# Redesigning a minibinder against Csm2

A tyrosine projects from a helix of the CRISPR system Cms protein Csm2, flanked by a lysine and an arginine. An 85-residue minibinder is modelled against this patch. Every structure and binding outcome here comes from computation, with nothing measured.

Target sequence: MDNVVENVLKNIPDILRGNRKKLIENADAFGEHLARNKLSTSQIRNIFNEIKTMKKFEESKDRLLLLKPKLAYLAGRHGKRTRDGLVGAVPDMVKVLSKCIDEIHNEEDFENFKQFFEAVLAYHRYYGGE

Starting binder: MEGWTFDELLGILLDMLEKAREAHRKGELEEYMFDYVEKDVKMVARSKPSELEEIKRDPRIIGLVIFLRAFKPKEFEEAVRKYAN

Predicted structure:
């Protein structure tokens, strides 16, 4: 585990509460991290598309909660088991998304989460992610 | 899945594969997710019973069970009762 992922995880509460500076800075750093560790856009695009169909938080709570076990499955498929746990770009993305889901408590949090996720994907492309 | 024999694990997984197939047919499960479920259940079906402990530690199979239990909880509990008590 490296400092980028841990720093993003620490800042997720503030990001979801609407701290725009932290949202941009962490999406920039995390997008670069994912691109350099070769996250495929196809692997994450299906999750992003599912999230985009979720309009209102109250109507989407169960779907959002069900994302967590789906994400765990994807991490198991695409990660490498080491003595320190699962490693790789997909496990890193799963850790961050799962923490985000845990921190969504209302509509504003949900909108900030969607903005953060879109920014991460945009920076992933910016840094050459395929 | 702790305490299950190989045959119990496989029976549960094969039953749940059919539930996932039906869910996919109904549009309740994305094709890429169904393809993963199908591939991983078939991997277990091709395995030897002597490989049970390796299978139980495999992150793919751990994640598969976590997902199936959450996705179709009633059907999963029924499969457990049917094949493993």
């Amino acid at each position: 585990m490296d400092n980028v992922v841990e720093n993003v995880l620490k800042n997720i509460p503030d990001i979801l509460r609407g701290n725009r500076k932290k949202l941009i800075e962490n999406a920039d750093a995390f997008g670069e991290h994912l691109a350099r560790n070769k996250l495929s856009t196809s692997q994450i695009r299906n999750i992003f598309n599912e999230i985009k169909t979720m309009k209102k938080f109250e109507e989407s709570k169960d779907r959002l909660l069900l994302l967590k076990p789906k994400l765990a499955y994807l991490a198991g498929r695409h990660g490498k088991r080491t003595r320190d746990g699962l490693v790789g770009a997909v496990p890193d993305m799963v850790k961050v998304l799962s923490k985000c889901i845990d921190e969504i408590h209302n509509e504003e949090d949900f909108e900030n989460f969607k903005q953060f996720f879109e920014a991460v994907l945009a920076y992933h492309r910016y840094y050459g992610g395929e | 899945m702790e305490g299950w024999t190989f045959d119990e694990l496989l029976g549960i997984l094969l039953d749940m594969l059919e539930k996932a197939r039906e869910a996919h047919r109904k549009g309740e499960l994305e094709e890429y997710m169904f393809d993963y479920v199908e591939k991983d259940v078939k991997m277990v079906a091709r395995s030897k019973p002597s490989e049970l402990e390796e299978i139980k530690r495999d992150p793919r199979i751990i994640g598969l069970v976590i997902f199936l239990r959450a996705f179709k909880p009633k059907e999963f509990e029924e499969a457990v009762r049917k094949y493993a008590n």

That tyrosine is Tyr73, and the binder's second and fourth helices surround it. Replacements always refer to the binder, and each candidate is built from and compared with the best design so far.

## Asp40Glu

Binder Asp40 packs and hydrogen-bonds with target Tyr73 and forms a salt bridge with target Arg77. Glutamate is computed to be strongly unfavorable, leaving no reliable bound structure. The charge is unchanged, so the longer side chain probably misplaces the carboxylate. Asp40 stays.

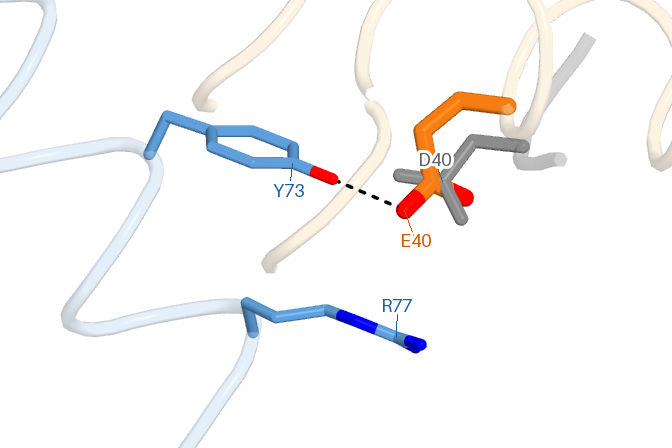
Asp40Glu beside Tyr73 and Arg77, with the old side chain gray, the new one orange and target residues blue. Only one of the repeated predictions is pictured each time, with dashes for its possible hydrogen bonds; the text counts only contacts that most of the models share.

## Tyr36Phe

Binder Tyr36 lies against target Tyr73, Leu74 and Arg77, hydrogen-bonding to His78 and, through a backbone interaction, to Tyr73. Phenylalanine performs about equally in silico and is not adopted. Only the His78 bond disappears, suggesting the hydroxyl is dispensable.

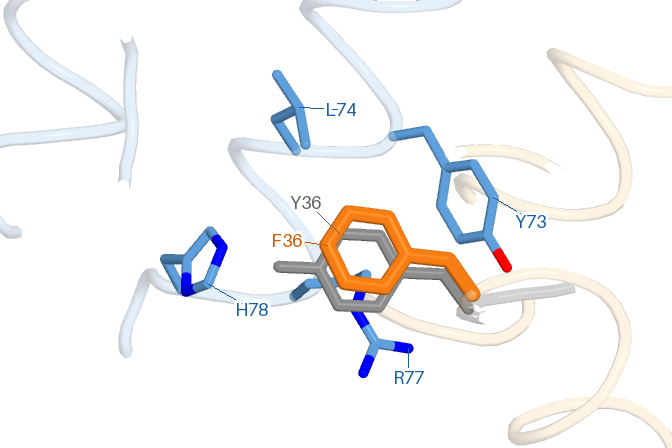
Tyr36Phe with target Tyr73, Leu74, Arg77 and His78.

## Glu30Lys and Tyr36Trp

Binder Glu30, in a loop, pairs with target Lys70 but also sits near the like-charged Glu50. Reversing its charge while enlarging the Tyr36 ring is expected to reduce affinity sharply, and both replacements are dropped. No dependable pose emerges. Repulsion from Lys70 or crowding by tryptophan could be responsible.

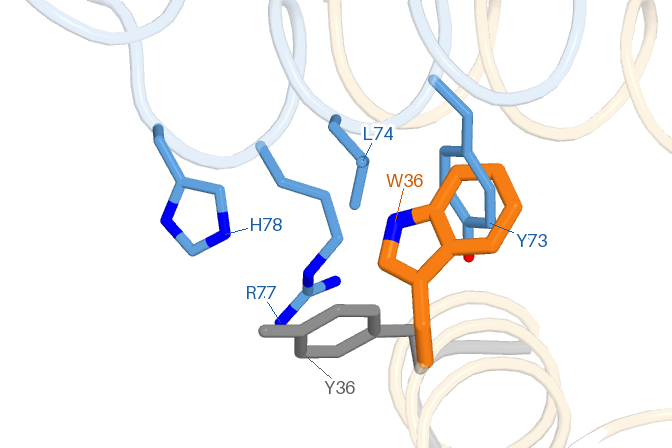
Tyr36Trp, overlaid on the earlier pose, with target Tyr73, Leu74, Arg77 and His78.

## Tyr32Trp

Binder Tyr32 rests on target Asn46. Tryptophan is computed to be neutral, so tyrosine remains. The larger ring also reaches target Ile47 and Leu74, but this added hydrophobic contact brings no evident gain.

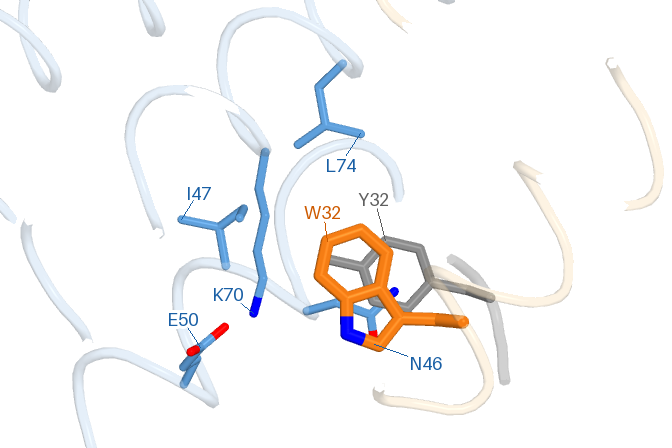
Tyr32Trp with target Asn46, Ile47, Glu50, Lys70 and Leu74.

## Arg60Tyr

Binder Arg60, on the fourth helix, lies against target Arg77. The tyrosine candidate underperforms in silico and is set aside. It still touches Arg77, so the contacts offer no explanation, though a rigid ring may fit poorly here.

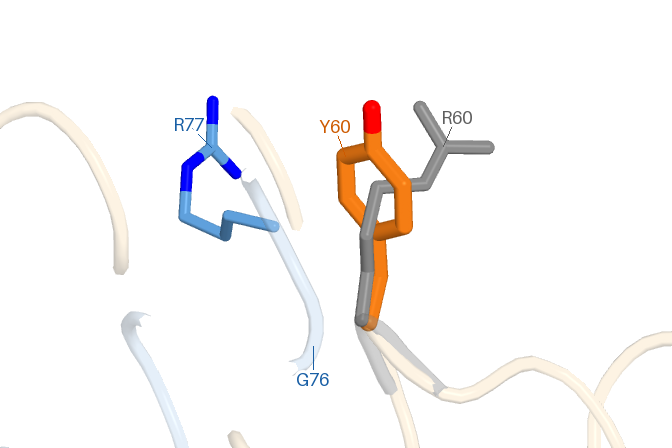
Arg60Tyr beside target Gly76 and Arg77.

## Tyr32Phe

This replacement removes the hydroxyl from binder Tyr32, the neighbor of target Asn46. It is computed to be unfavorable and is discarded. The Asn46 contact persists. Tyrosine and tryptophan both carry a polar group that phenylalanine lacks, which may matter, although no hydrogen bond is seen.

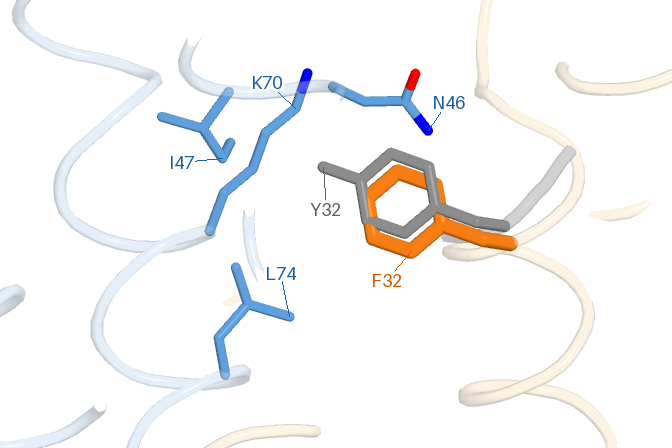
Tyr32Phe with target Asn46, Ile47, Lys70 and Leu74.

## Gly63Ala

Binder Gly63 only grazes target Tyr73. Alanine is expected to reduce affinity, so glycine stays. The new methyl group meets Tyr73, but binder Pro59 loses target Gly76 and binder Ile66 loses target Pro69. Even this small addition seems to wedge the helices apart.

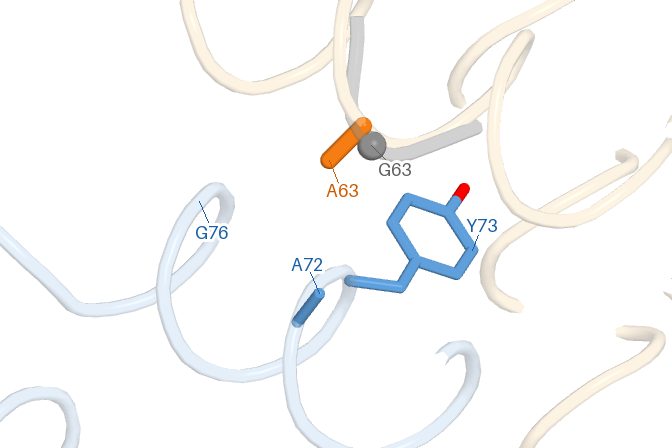
Gly63Ala with target Ala72, Tyr73 and Gly76.

## Tyr36Phe and Arg57Phe

The replacement at binder Tyr36, beside target Tyr73 and His78, now accompanies one at binder Arg57, which brushes target Arg81. The pair underperforms in silico and is not kept. The His78 bond goes, and position 57 gains a backbone hydrogen bond with Arg81. Since Tyr36Phe alone is neutral, suspicion falls on Phe57 or the combination.

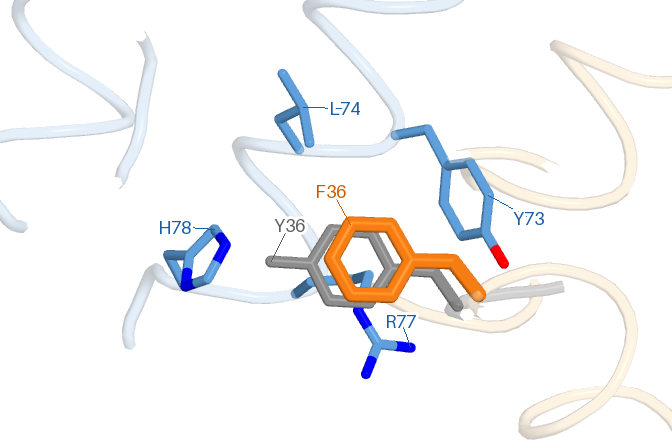
Tyr36Phe with target Tyr73, Leu74, Arg77 and His78.

## Arg57Glu

Here binder Arg57, at the fringe of target Arg81, has its charge reversed. Predicted affinity is essentially unchanged, and arginine is retained. Glu57 makes a backbone hydrogen bond with Arg81 but no salt bridge, perhaps explaining why the opposite charge earns nothing.

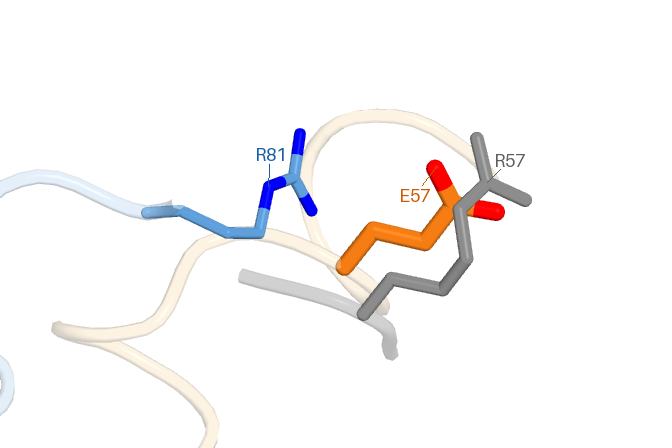
Arg57Glu near target Arg81.

## Glu8Ile and Arg60Lys

Binder Glu8 has no lasting target contact, while Arg60 leans on target Arg77. This candidate outperforms in silico and becomes the best design so far. Ile8 stays clear of the target. Lys60 keeps the Arg77 contact and adds a hydrogen bond between its backbone and that of target Gly76. A closer fit is plausible, but the two replacements cannot be credited separately.

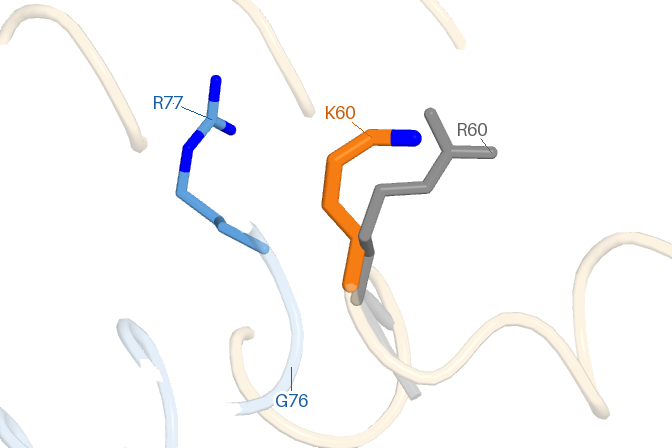
Arg60Lys beside target Gly76 and Arg77.

## Asp40Asn and Leu64Tyr

Binder Asp40 engages target Tyr73 and Arg77, and binder Leu64 also lies against Tyr73. Replacing both is computed to be highly unfavorable, and neither change survives. The binder has no trustworthy placement. Asparagine cannot form a salt bridge and tyrosine may crowd Tyr73, so either could be at fault.

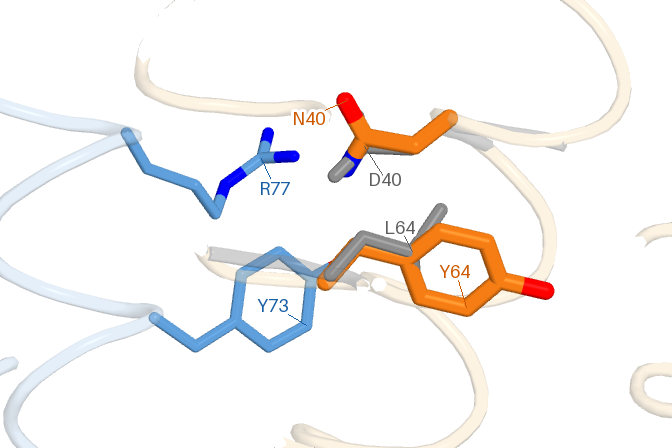
Asp40Asn and Leu64Tyr, overlaid on the earlier pose, with target Tyr73 and Arg77.

## Lys60Ala

Binder Lys60 touches target Arg77 and shares a backbone bond with Gly76. Trimming it to alanine is expected to enhance affinity, and the change is carried forward. Both contacts remain, although binder Arg57 loses a backbone hydrogen bond with target Arg81. Shedding bulk and positive charge beside Arg77 probably helps.

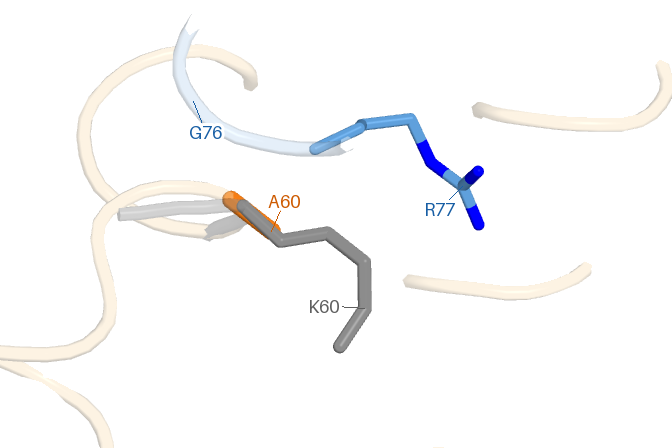
Lys60Ala beside target Gly76 and Arg77.

## Lys39Glu and Lys42Asn

Binder Lys39 makes only glancing contact with target Arg77, and binder Lys42 has no consistent partner. Together the replacements are computed to be favorable, and both join the best design so far. Glu39 forms a salt bridge with Arg77, while Asn42 remains unengaged. The bridge is the likeliest cause, though it is not tested alone.

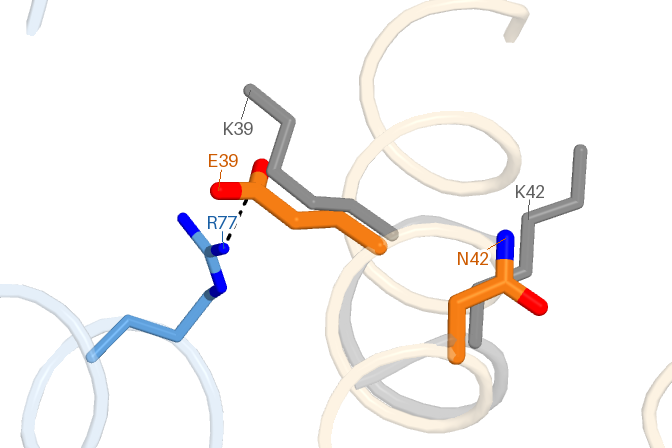
Lys39Glu and Lys42Asn with target Arg77.

## Ala60Arg

Binder Ala60, against target Gly76 and Arg77, reverts to its original residue. The candidate underperforms in silico, so alanine stays. Arginine puts positive charge near Arg77 and loses the Gly76 bond. Tyrosine also lacks that bond, whereas lysine and alanine have it, suggesting that bulky ends keep the backbones apart.

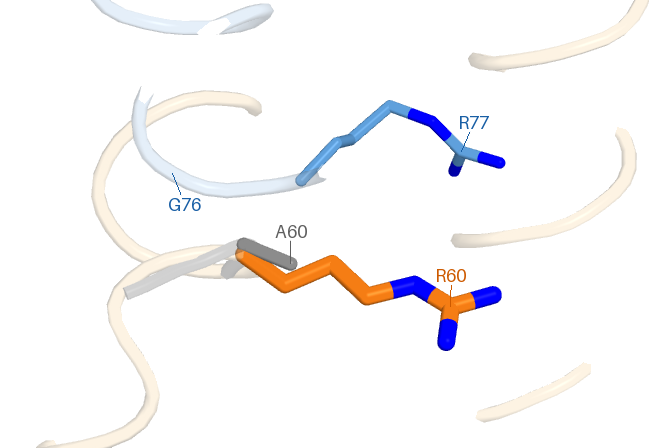
Ala60Arg beside target Gly76 and Arg77.

## Tyr32Leu and Glu39Ala

Binder Tyr32 contacts target Asn46, and Glu39 pairs with target Arg77. These replacements are expected to reduce affinity and are left behind. Leu32 still meets Asn46, now joined by binder Glu30, but Ala39 scarcely reaches Arg77. The lost salt bridge may contribute, as may leucine, which is nonpolar like Phe32.

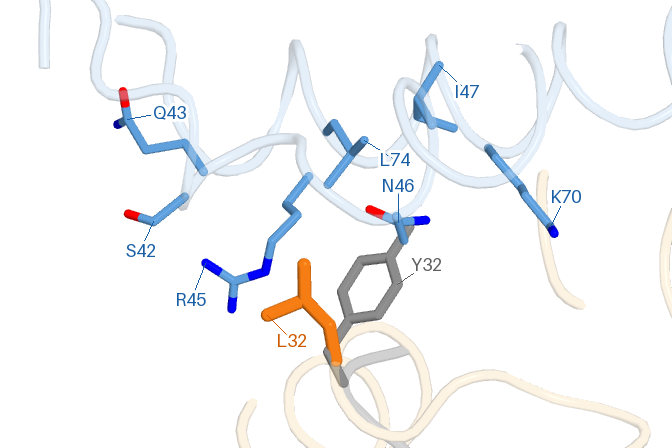
Tyr32Leu with surrounding target residues, including Asn46, Ile47, Lys70 and Leu74.

## Tyr36Asp

Binder Tyr36 still spans target Tyr73, Leu74 and Arg77. Aspartate underperforms by a wide margin in silico and is rejected. It gains a salt bridge with Arg77 but loses Leu74. Because phenylalanine is tolerated, the ring's packing appears more valuable here than another charge pair.

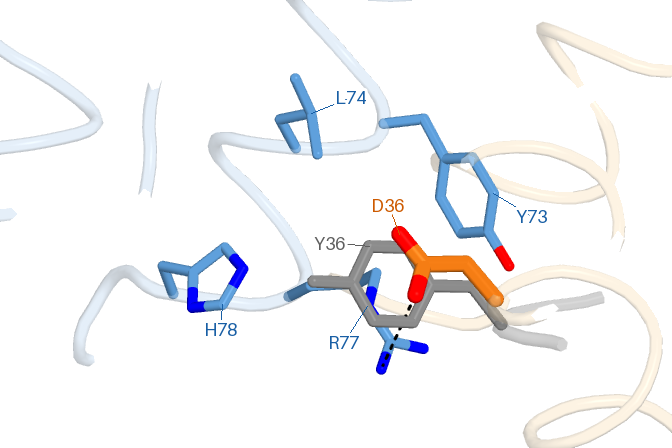
Tyr36Asp with target Tyr73, Leu74, Arg77 and His78.

## Asp58Glu

Binder Asp58 sits in a loop, just within reach of target Arg81. Glutamate makes little computed difference and is not taken up. It has no stable target contact, consistent with a peripheral position.

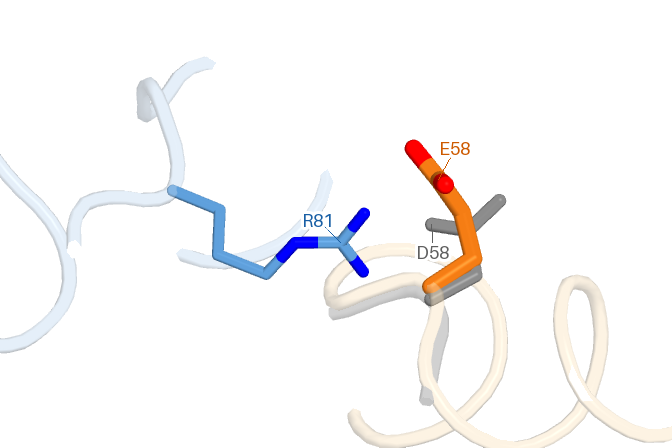
Asp58Glu near target Arg81.

## The final design

The overall best carries Glu8Ile, Lys39Glu, Lys42Asn and Arg60Ala. It greatly outperforms the starting binder in silico, and its interface is predicted with confidence.

Final binder: MEGWTFDILLGILLDMLEKAREAHRKGELEEYMFDYVEEDVNMVARSKPSELEEIKRDPAIIGLVIFLRAFKPKEFEEAVRKYAN

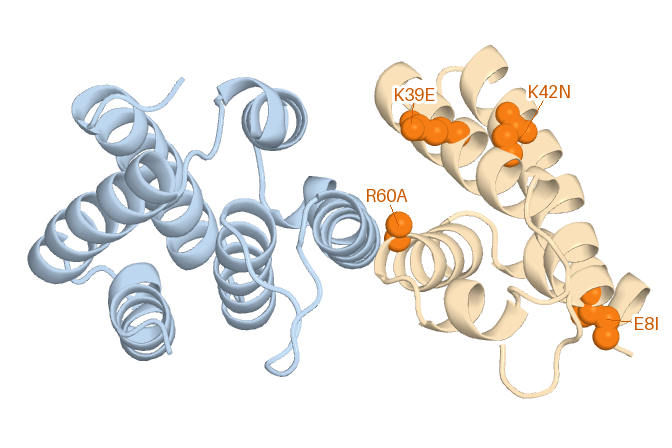
The final complex, with the target pale blue, the binder pale orange and the replaced side chains as orange spheres.

## What Csm2 wants from a binder

The predictions favor a snug enclosure for target Tyr73, formed by binder Met33, Tyr36, Val37, Asp40, Leu64 and Phe67, with Gly63 leaving room. Position 36 suits a tyrosine or phenylalanine ring, and position 40 the short acid aspartate.

Around target Arg77, they favor acidic residues at binder positions 39 and 40 and a small, neutral residue at 60 that lets the backbone meet target Gly76. Toward the edges, binder Glu30 pairs with target Lys70, Ile66 and Ala70 cover target Pro69, and position 32 prefers tyrosine or tryptophan against target Asn46.

The models argue against lengthening Asp40, filling the space at Gly63, trading the ring at 36 for an acid, or placing arginine or tyrosine at 60. An added contact can be a poor bargain when it disturbs the fit around Tyr73 and Arg77.